# Side-chain swaps in a nanobody against ankyrin repeat protein 20A5

The target is human putative ankyrin repeat domain-containing protein 20A5.

Target sequence: MKLFGFRSRRGQTVLGSIDHLYTGSGYRIRYSELQKIHKAAVKGDAAEMERCLARRSGDLDALDKQHRTALHLACASGHVKVVTLLVNRKCQIDIYDKENRTPLIQAVHCQEEACAVILLEHGANPNLKDIYGNTALHYAVYSESTSLAEKLLFHGENIEALDKV

Starting nanobody, numbered sequentially along the chain: ELQLVESGGGLVQAGGSLTVSCAASGFTIDYVLVGWSRQAPGKERELVAAILEGDPTFYADTVKGRFTISRDNAKNTLYLQMNSLKPEDTAMYYCAKWTASGNQFYAYWGQGTQVTVSG

Co-folded model of the target and the binder:
């Protein structure tokens, strides 16, 4: 938790009330700053996500205080069902947060490979750069993830289209 | 016309060394994403090494510490120095340039050069 937060093992009073959430990569999410749709994304609550969108469909691409959409937060948190729901609703795929990170950059930075693959399948642009000049591939390389690097480079590649220049 | 021409492959004993080269034409090799992949018979292609924009280098776990990727911008050539070769390094080695176009990467690559490690 370290001493506050990620201990689902006990049903403790703290988990659902924690002001901060962290992903496996240490990505900080301040729960008290989130709107309902963003909270559903962080929790991975697909049923609540559907209820939020049924109530206010215009919230699909709503930004939190850090300019993150529900898609950013679901990708950073690894919630495949929520990511799938959002992309099927035709959310904007390549919206920048305050650090110019797209959902794809966040997914790779947080090492959420399944989310990254879904985003690529739905047209995420792998060449966009954050404020540090880094693409998603840079973060795959910094994390030394061969699997992520291969997914980014080999996605959609057609070998026959390129072999005889 | 963009071309990548690999050379330098061959037969080598386990524990030996070999350098493969990739001559690029139709583009300059600096400031682009370039690298090496390989494919053994009956296996999927795998990424071996790459140089990213800004010059970070990447190596697959299976080759780290044994292989070195480098480029010579004056010769417009990419290299892969392979040391401590093992039979499982036997594969066709492909030089690649990846270009983001639209919302995907395209790979430009040549016909490859065969590396065979015996022993």
């Amino acid at each position: 938790m370290k001493l506050f937060g990620f201990r689902s093992r006990r049903g403790q009073t703290v988990l659902g009330s924690i002001d901060h959430l962290y992903t496996g990569s240490g990505y900080r999410i301040r729960y008290s700053e989130l709107q309902k749709i963003h909270k559903a994304a962080v929790k991975g609550d697909a049923a609540e996500m559907e209820r939020c969108l049924a109530r206010r469909s215009g919230d699909l691409d709503a930004l939190d205080k850090q300019h993150r959409t529900a898609l950013h937060l679901a990708c950073a948190s690894g919630h495949v069902k929520v990511v799938t729901l959002l992309v099927n609703r035709k959310c904007q795929i390549d919206i920048y947060d305050k650090e110019n990170r797209t959902p794809l950059i966040q997914a790779v930075h947080c090492q959420e490979e399944a989310c990254a693959v879904i985003l690529l399948e739905h047209g995420a642009n792998p060449n966009l750069k954050d404020i540090y000049g880094n693409t998603a591939l840079h973060y795959a390389v910094y994390s030394e993830s061969t699997s992520l690097a291969e997914k980014l480079l080999f996605h959609g590649e057609n070998i026959e289209a390129l072999d005889k220049v | 016309e963009l071309q990548l021409v690999e050379s330098g492959g061959g037969l080598v004993q386990a524990g030996g060394s070999l350098t493969v080269s990739c001559a690029a034409s139709g583009f300059t090799i600096d400031y682009v994403l370039v690298g090496w992949s390989r494919q053994a018979p009956g296996k999927e292609r795998e990424l071996v090494a790459a140089i990213l924009e800004g010059d970070p280098t990447f190596y697959a776990d299976t080759v780290k510490g044994r292989f070195t990727i480098s480029r010579d911008n004056a010769k417009n050539t990419l290299y892969l120095q392979m040391n401590s070769l093992k039979p499982e390094d036997t594969a066709m080695y492909y030089c690649a340039k990846w270009t983001a176009s639209g919302n995907q990467f395209y790979a430009y690559w040549g016909q490859g050069t065969q590396v065979t490690v015996s022993g």

Every structure and every change in binding described here comes from prediction, not from measurement.

Mutant 1. The swap F58S, in the nanobody's CDR2, scores far below the starting design, which serves as the first template. F58 lies against target residues V141, T146 and A149, whereas the serine mutant cannot be placed reliably on the target. A small, polar side chain probably leaves too much of this patch uncovered. The template keeps F58.

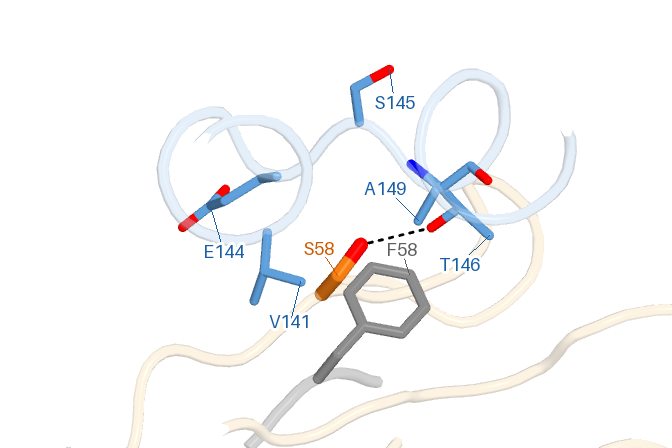
F58S is shown with the old side chain in gray, the new one in orange, and target residues V141, E144, S145, T146 and A149 in blue. Only one of the repeated predictions is pictured each time, with dashes for its possible hydrogen bonds; only those that persist from model to model count as bonds in the text.

Mutant 2. With E53H and P56S in CDR2 and N103D in CDR3, the modelled interaction gets much weaker. In the template, E53 forms a salt bridge with target K129, P56 rests on target Y142, and N103 hydrogen-bonds to target G123 and N125. The swaps alter charge or shape at all three sites, but the mutant's position is too uncertain to show which matters most. None is kept.

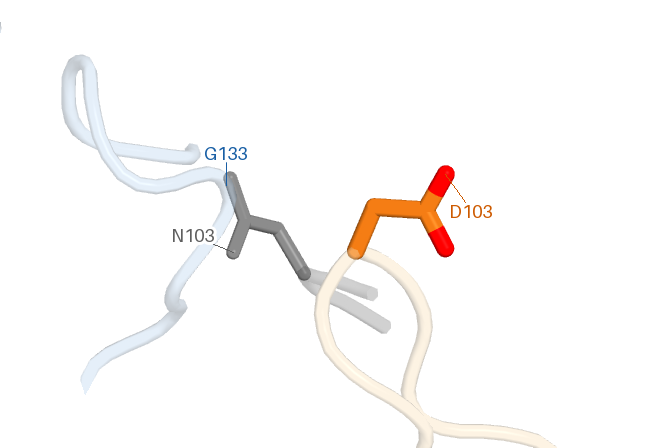
N103D appears near target G133, with the old binder laid onto the new pose.

Mutant 3. F105Y, in CDR3, scores above the template. Both rings sit against target P126, L152 and L153, a nonpolar patch well suited to an aromatic side chain. Tyrosine preserves that packing and adds a hydroxyl, though the unchanged contacts do not explain the gain. Y105 joins the template.

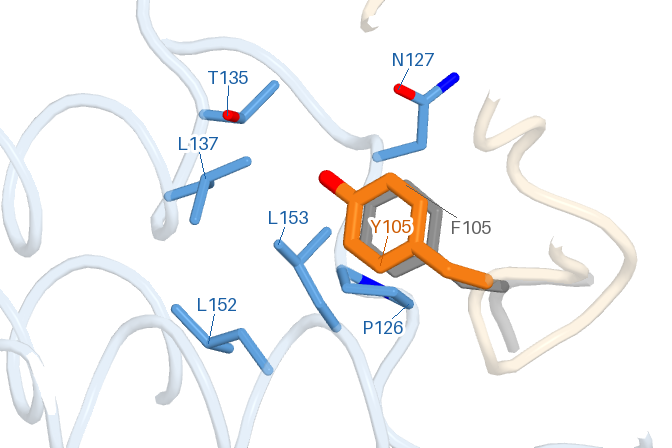
F105Y is shown among target P126, N127, T135, L137, L152 and L153.

Mutant 4. Y59H changes CDR2, and the modelled interaction gets stronger. Y59 only grazes target T146, and histidine has no lasting contact with the target. Nearby, however, binder L47 now reaches target A149, and binder D61 gains a backbone hydrogen bond to target T146. The benefit may therefore be indirect, with the smaller ring letting its neighbours settle. H59 is carried forward.

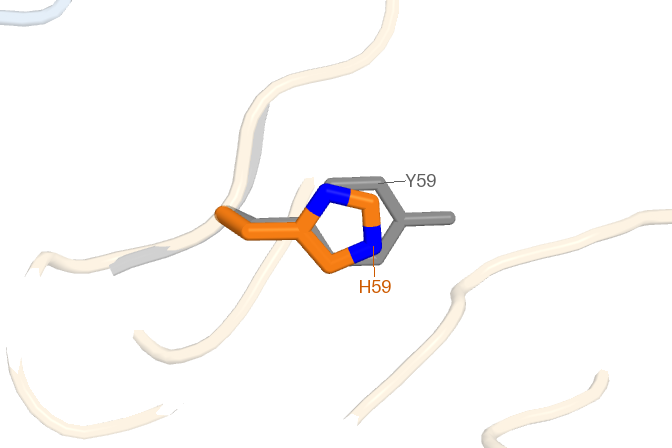
Y59H is shown with no target residue close enough to be drawn.

Mutant 5. The CDR3 swaps Q104D, Y105M and A107N together score below the template. Methionine leaves the patch that Y105 covers and lies against target E157. D104 trades glutamine's contacts with target G156 for a backbone hydrogen bond to target N127. N107 gains a backbone hydrogen bond to target E157, while binder R45 loses its salt bridge there. Losing the aromatic packing is a plausible cost, as is bringing an acid near E157, but the effects cannot be separated. The template stands.

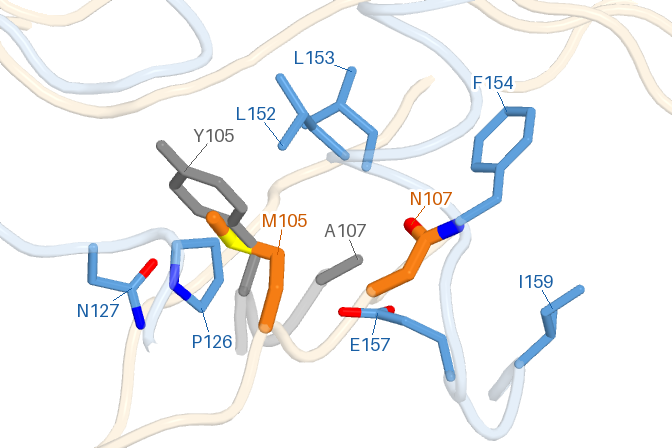
Y105M and A107N are drawn with target residues including P126, L152, L153 and E157.

Mutant 6. A107G, in CDR3, makes the modelled interaction slightly weaker. Alanine scarcely meets target E157, while glycine forms a backbone hydrogen bond to it, and the binder's N-terminus picks up target L162 and D163. In exchange, binder R45 lets go of target F154 and E157, and binder Q104 stops packing against target G156. These losses, or glycine's extra flexibility, may outweigh the gains. A107 stays.

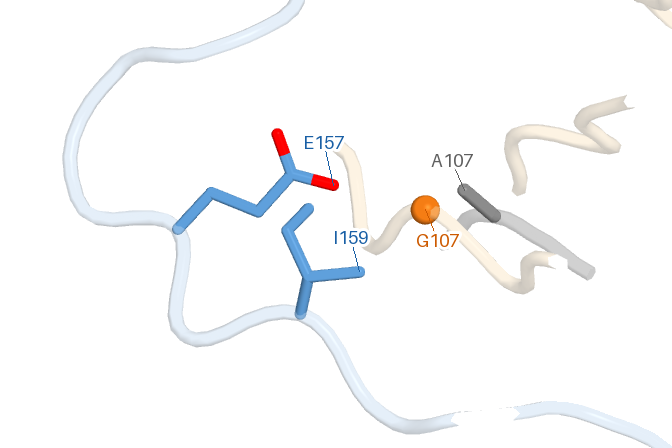
A107G is shown beside target E157 and I159.

Mutant 7. Combining F58V in CDR2 with W98L and A100R in CDR3 gives a mutant that scores far below the template. Before the swaps, F58 covers target V141, S145 and T146, W98 leans on target L153, and A100 fits against target N127. Afterwards, no dependable arrangement emerges. Two large rings are removed while a long, charged side chain replaces a methyl group, and any of these could contribute. All three swaps are set aside.

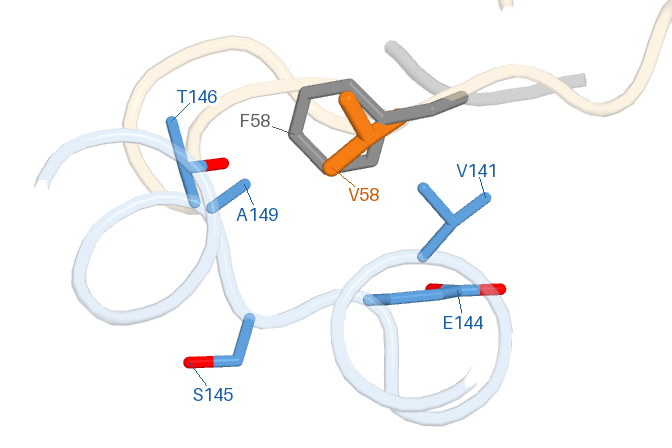
F58V is drawn with target V141, E144, S145, T146 and A149.

Mutant 8. L33I, in CDR1, scores about level with the template. Moving the side chain's branch point shifts its contact from target L137 to target L153, so it still has a nonpolar partner. Elsewhere, binder L2 and L4 gain target L162, while the losses include the salt bridge from binder E53 to target K129. The changes appear to cancel, and L33 remains.

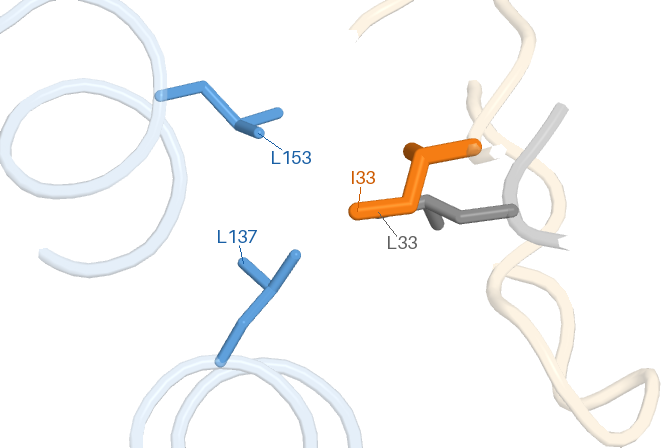
L33I appears with target L137 and L153.

Mutant 9. When L52G and T57G in CDR2 accompany N103L in CDR3, the modelled interaction gets far weaker. In the template, L52 nestles against target L137, H138 and V141, T57 brushes V141, and N103 hydrogen-bonds to the backbone of target G123. The mutant has no trustworthy placement. Stripping away the leucine is a likely cost, and two glycines may loosen the loop, but no swap is tested alone. The template is unchanged.

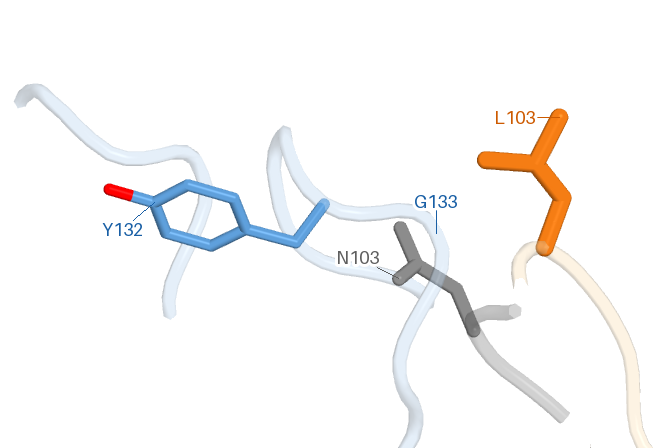
N103L is shown near target Y132 and G133, with the old binder superimposed on the new pose.

Mutant 10. F58H in CDR2, with G102T and N103Y in CDR3, leaves the modelled interaction about the same. Histidine still covers target V141 and T146 and adds a hydrogen bond to the latter, suggesting that a polar residue can serve here if it is large enough. T102 settles against target N125, while Y103 gives up the hydrogen bond to target G123 and makes only glancing contacts. The two contacts gained in mutant 4 also disappear. The swaps are not retained.

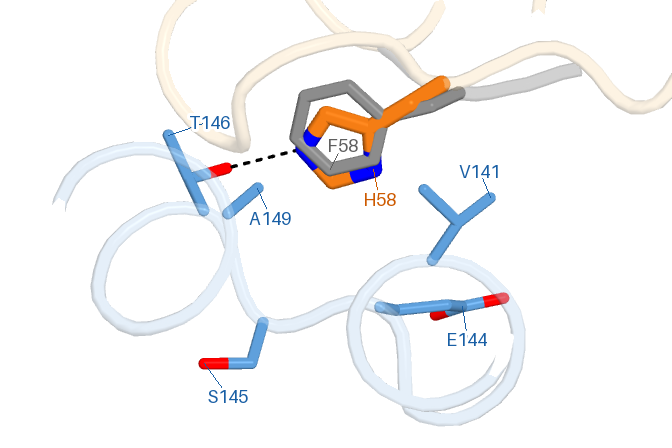
F58H is shown alongside target V141, E144, S145, T146 and A149.

Mutant 11. F58V, now on its own, scores slightly above the template. Valine keeps target V141, S145 and T146 and adds E144, so a compact nonpolar side chain seems sufficient. Binder L47, Y105 and W109 gain packing against target T146, L137 and F154 respectively, although binder R45 and E53 lose their salt bridges. The drop in mutant 7 thus probably involves W98L, A100R or both. V58 enters the template.

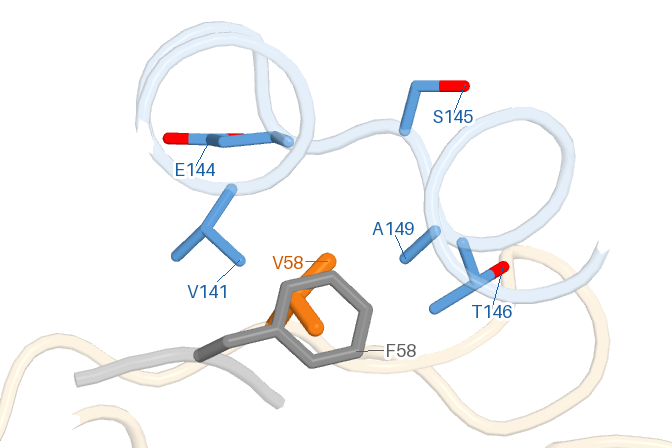
F58V appears among target V141, E144, S145, T146 and A149.

Mutant 12. With A100V in CDR3, the modelled interaction is essentially unchanged. Either residue rests against target N127, and valine's extra carbons find no new partner. Surrounding contacts shuffle: binder Q104 gains target H155 and I159, for example, while binder Y105 loses target L137. The site seems to accept a little more bulk without rewarding it, and A100 stays.

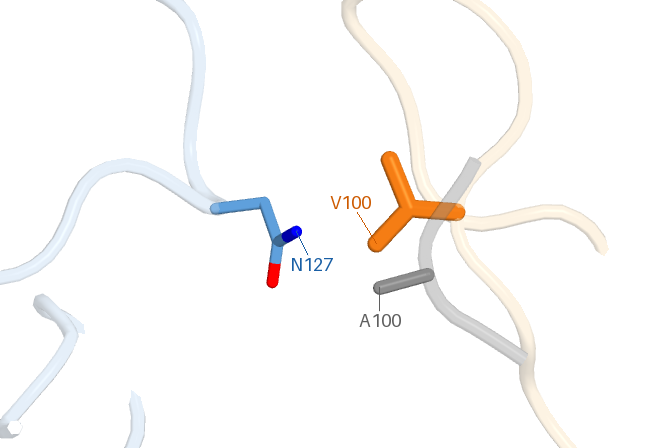
A100V is shown next to target N127.

Mutant 13. L52T and H59Y in CDR2, together with A107P in CDR3, score far below the template. H59 and A107 hardly meet the target, whereas L52 lies across target L137, H138 and V141. The mutant's own contacts are too uncertain to read. As in mutant 9, shortening L52 is a suspect, but H59Y also undoes an earlier gain and proline may distort CDR3. The template holds.

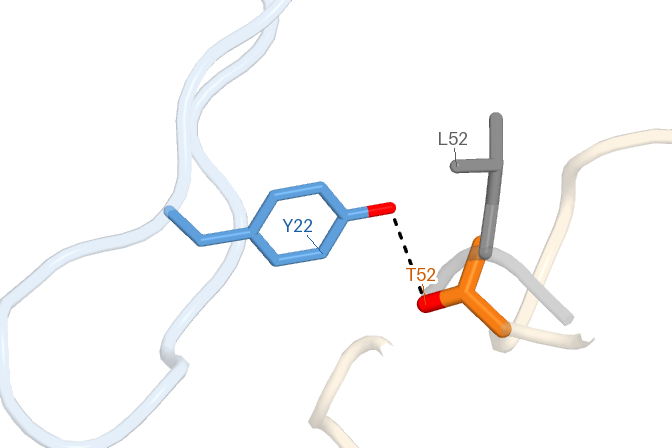
L52T is drawn near target Y22, with the old binder overlaid on the new pose.

Mutant 14. G54D in CDR2, with N103Y and Q104R in CDR3, makes the modelled interaction stronger. D54 just skims target H138, and Y103 lies against target N125 as asparagine does. R104 keeps the backbone hydrogen bond to target N127 and gives up glutamine's bond to E157. It also hydrogen-bonds to the backbone of target H155, runs along G156 and forms a salt bridge with E160. A long, positive side chain suits this acidic stretch, though this mutant alone cannot assign the credit. All three swaps pass into the template.

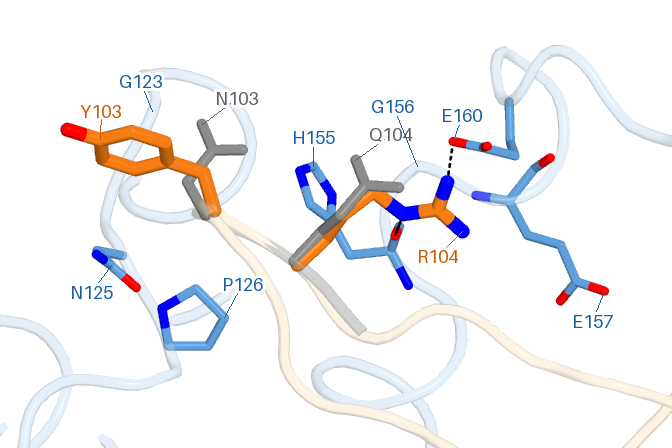
Q104R and N103Y are shown with target residues including N125, H155, G156, E157 and E160.

Mutant 15. R104T, in CDR3, scores below the template. Threonine retains the hydrogen bonds to target N127 and H155, but loses the packing against G156 and E160 along with the salt bridge. This single swap suggests that arginine's reach and charge matter, while leaving the contributions of binder D54 and Y103 unresolved. R104 is kept.

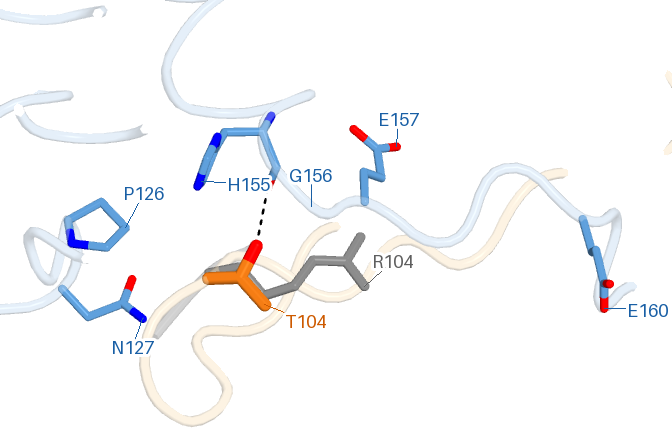
R104T appears with target P126, N127, H155, G156, E157 and E160.

The best design overall is mutant 14, which carries G54D, F58V, Y59H, N103Y, Q104R and F105Y. It scores far above the starting nanobody, and its interface is predicted with confidence.

Final sequence: ELQLVESGGGLVQAGGSLTVSCAASGFTIDYVLVGWSRQAPGKERELVAAILEDDPTVHADTVKGRFTISRDNAKNTLYLQMNSLKPEDTAMYYCAKWTASGYRYYAYWGQGTQVTVSG

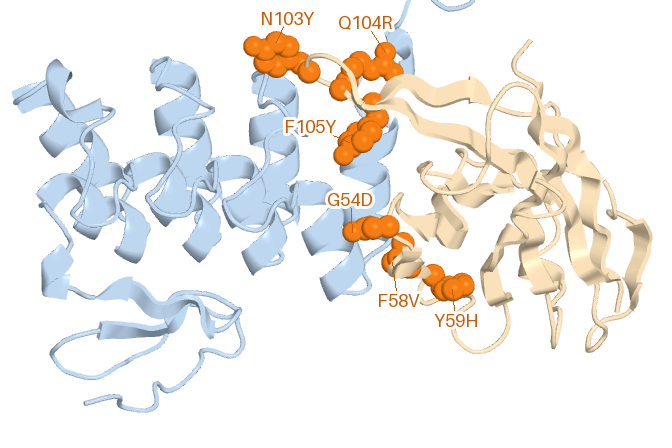
The whole final complex is shown with the target in pale blue, the binder in pale orange, and side chains that differ from the start as orange spheres.

Against this target, the predictions favor a nonpolar centre with charged contacts at its edges. Binder L52 covers target L137, H138 and V141, supported by binder L33 on L137. Binder L47, W98 and Y105 gather around target L153, with tyrosine preferred to phenylalanine at 105. Binder position 58 appears to need enough surface to cover target V141 and T146, which valine supplies slightly better than phenylalanine.

At the edges, the predictions favor arginine at binder position 104, facing target E160, while binder K64 pairs with target E144. Histidine is preferred to tyrosine at binder position 59 despite little direct contact, and alanine or valine serves at 100.

The predictions argue against serine at binder position 58, threonine at 104 and, mildly, glycine at 107. Shortening L52, removing the rings at 98 or 105, and placing arginine at 100 also look risky, although those warnings rest on mutants with several swaps at once.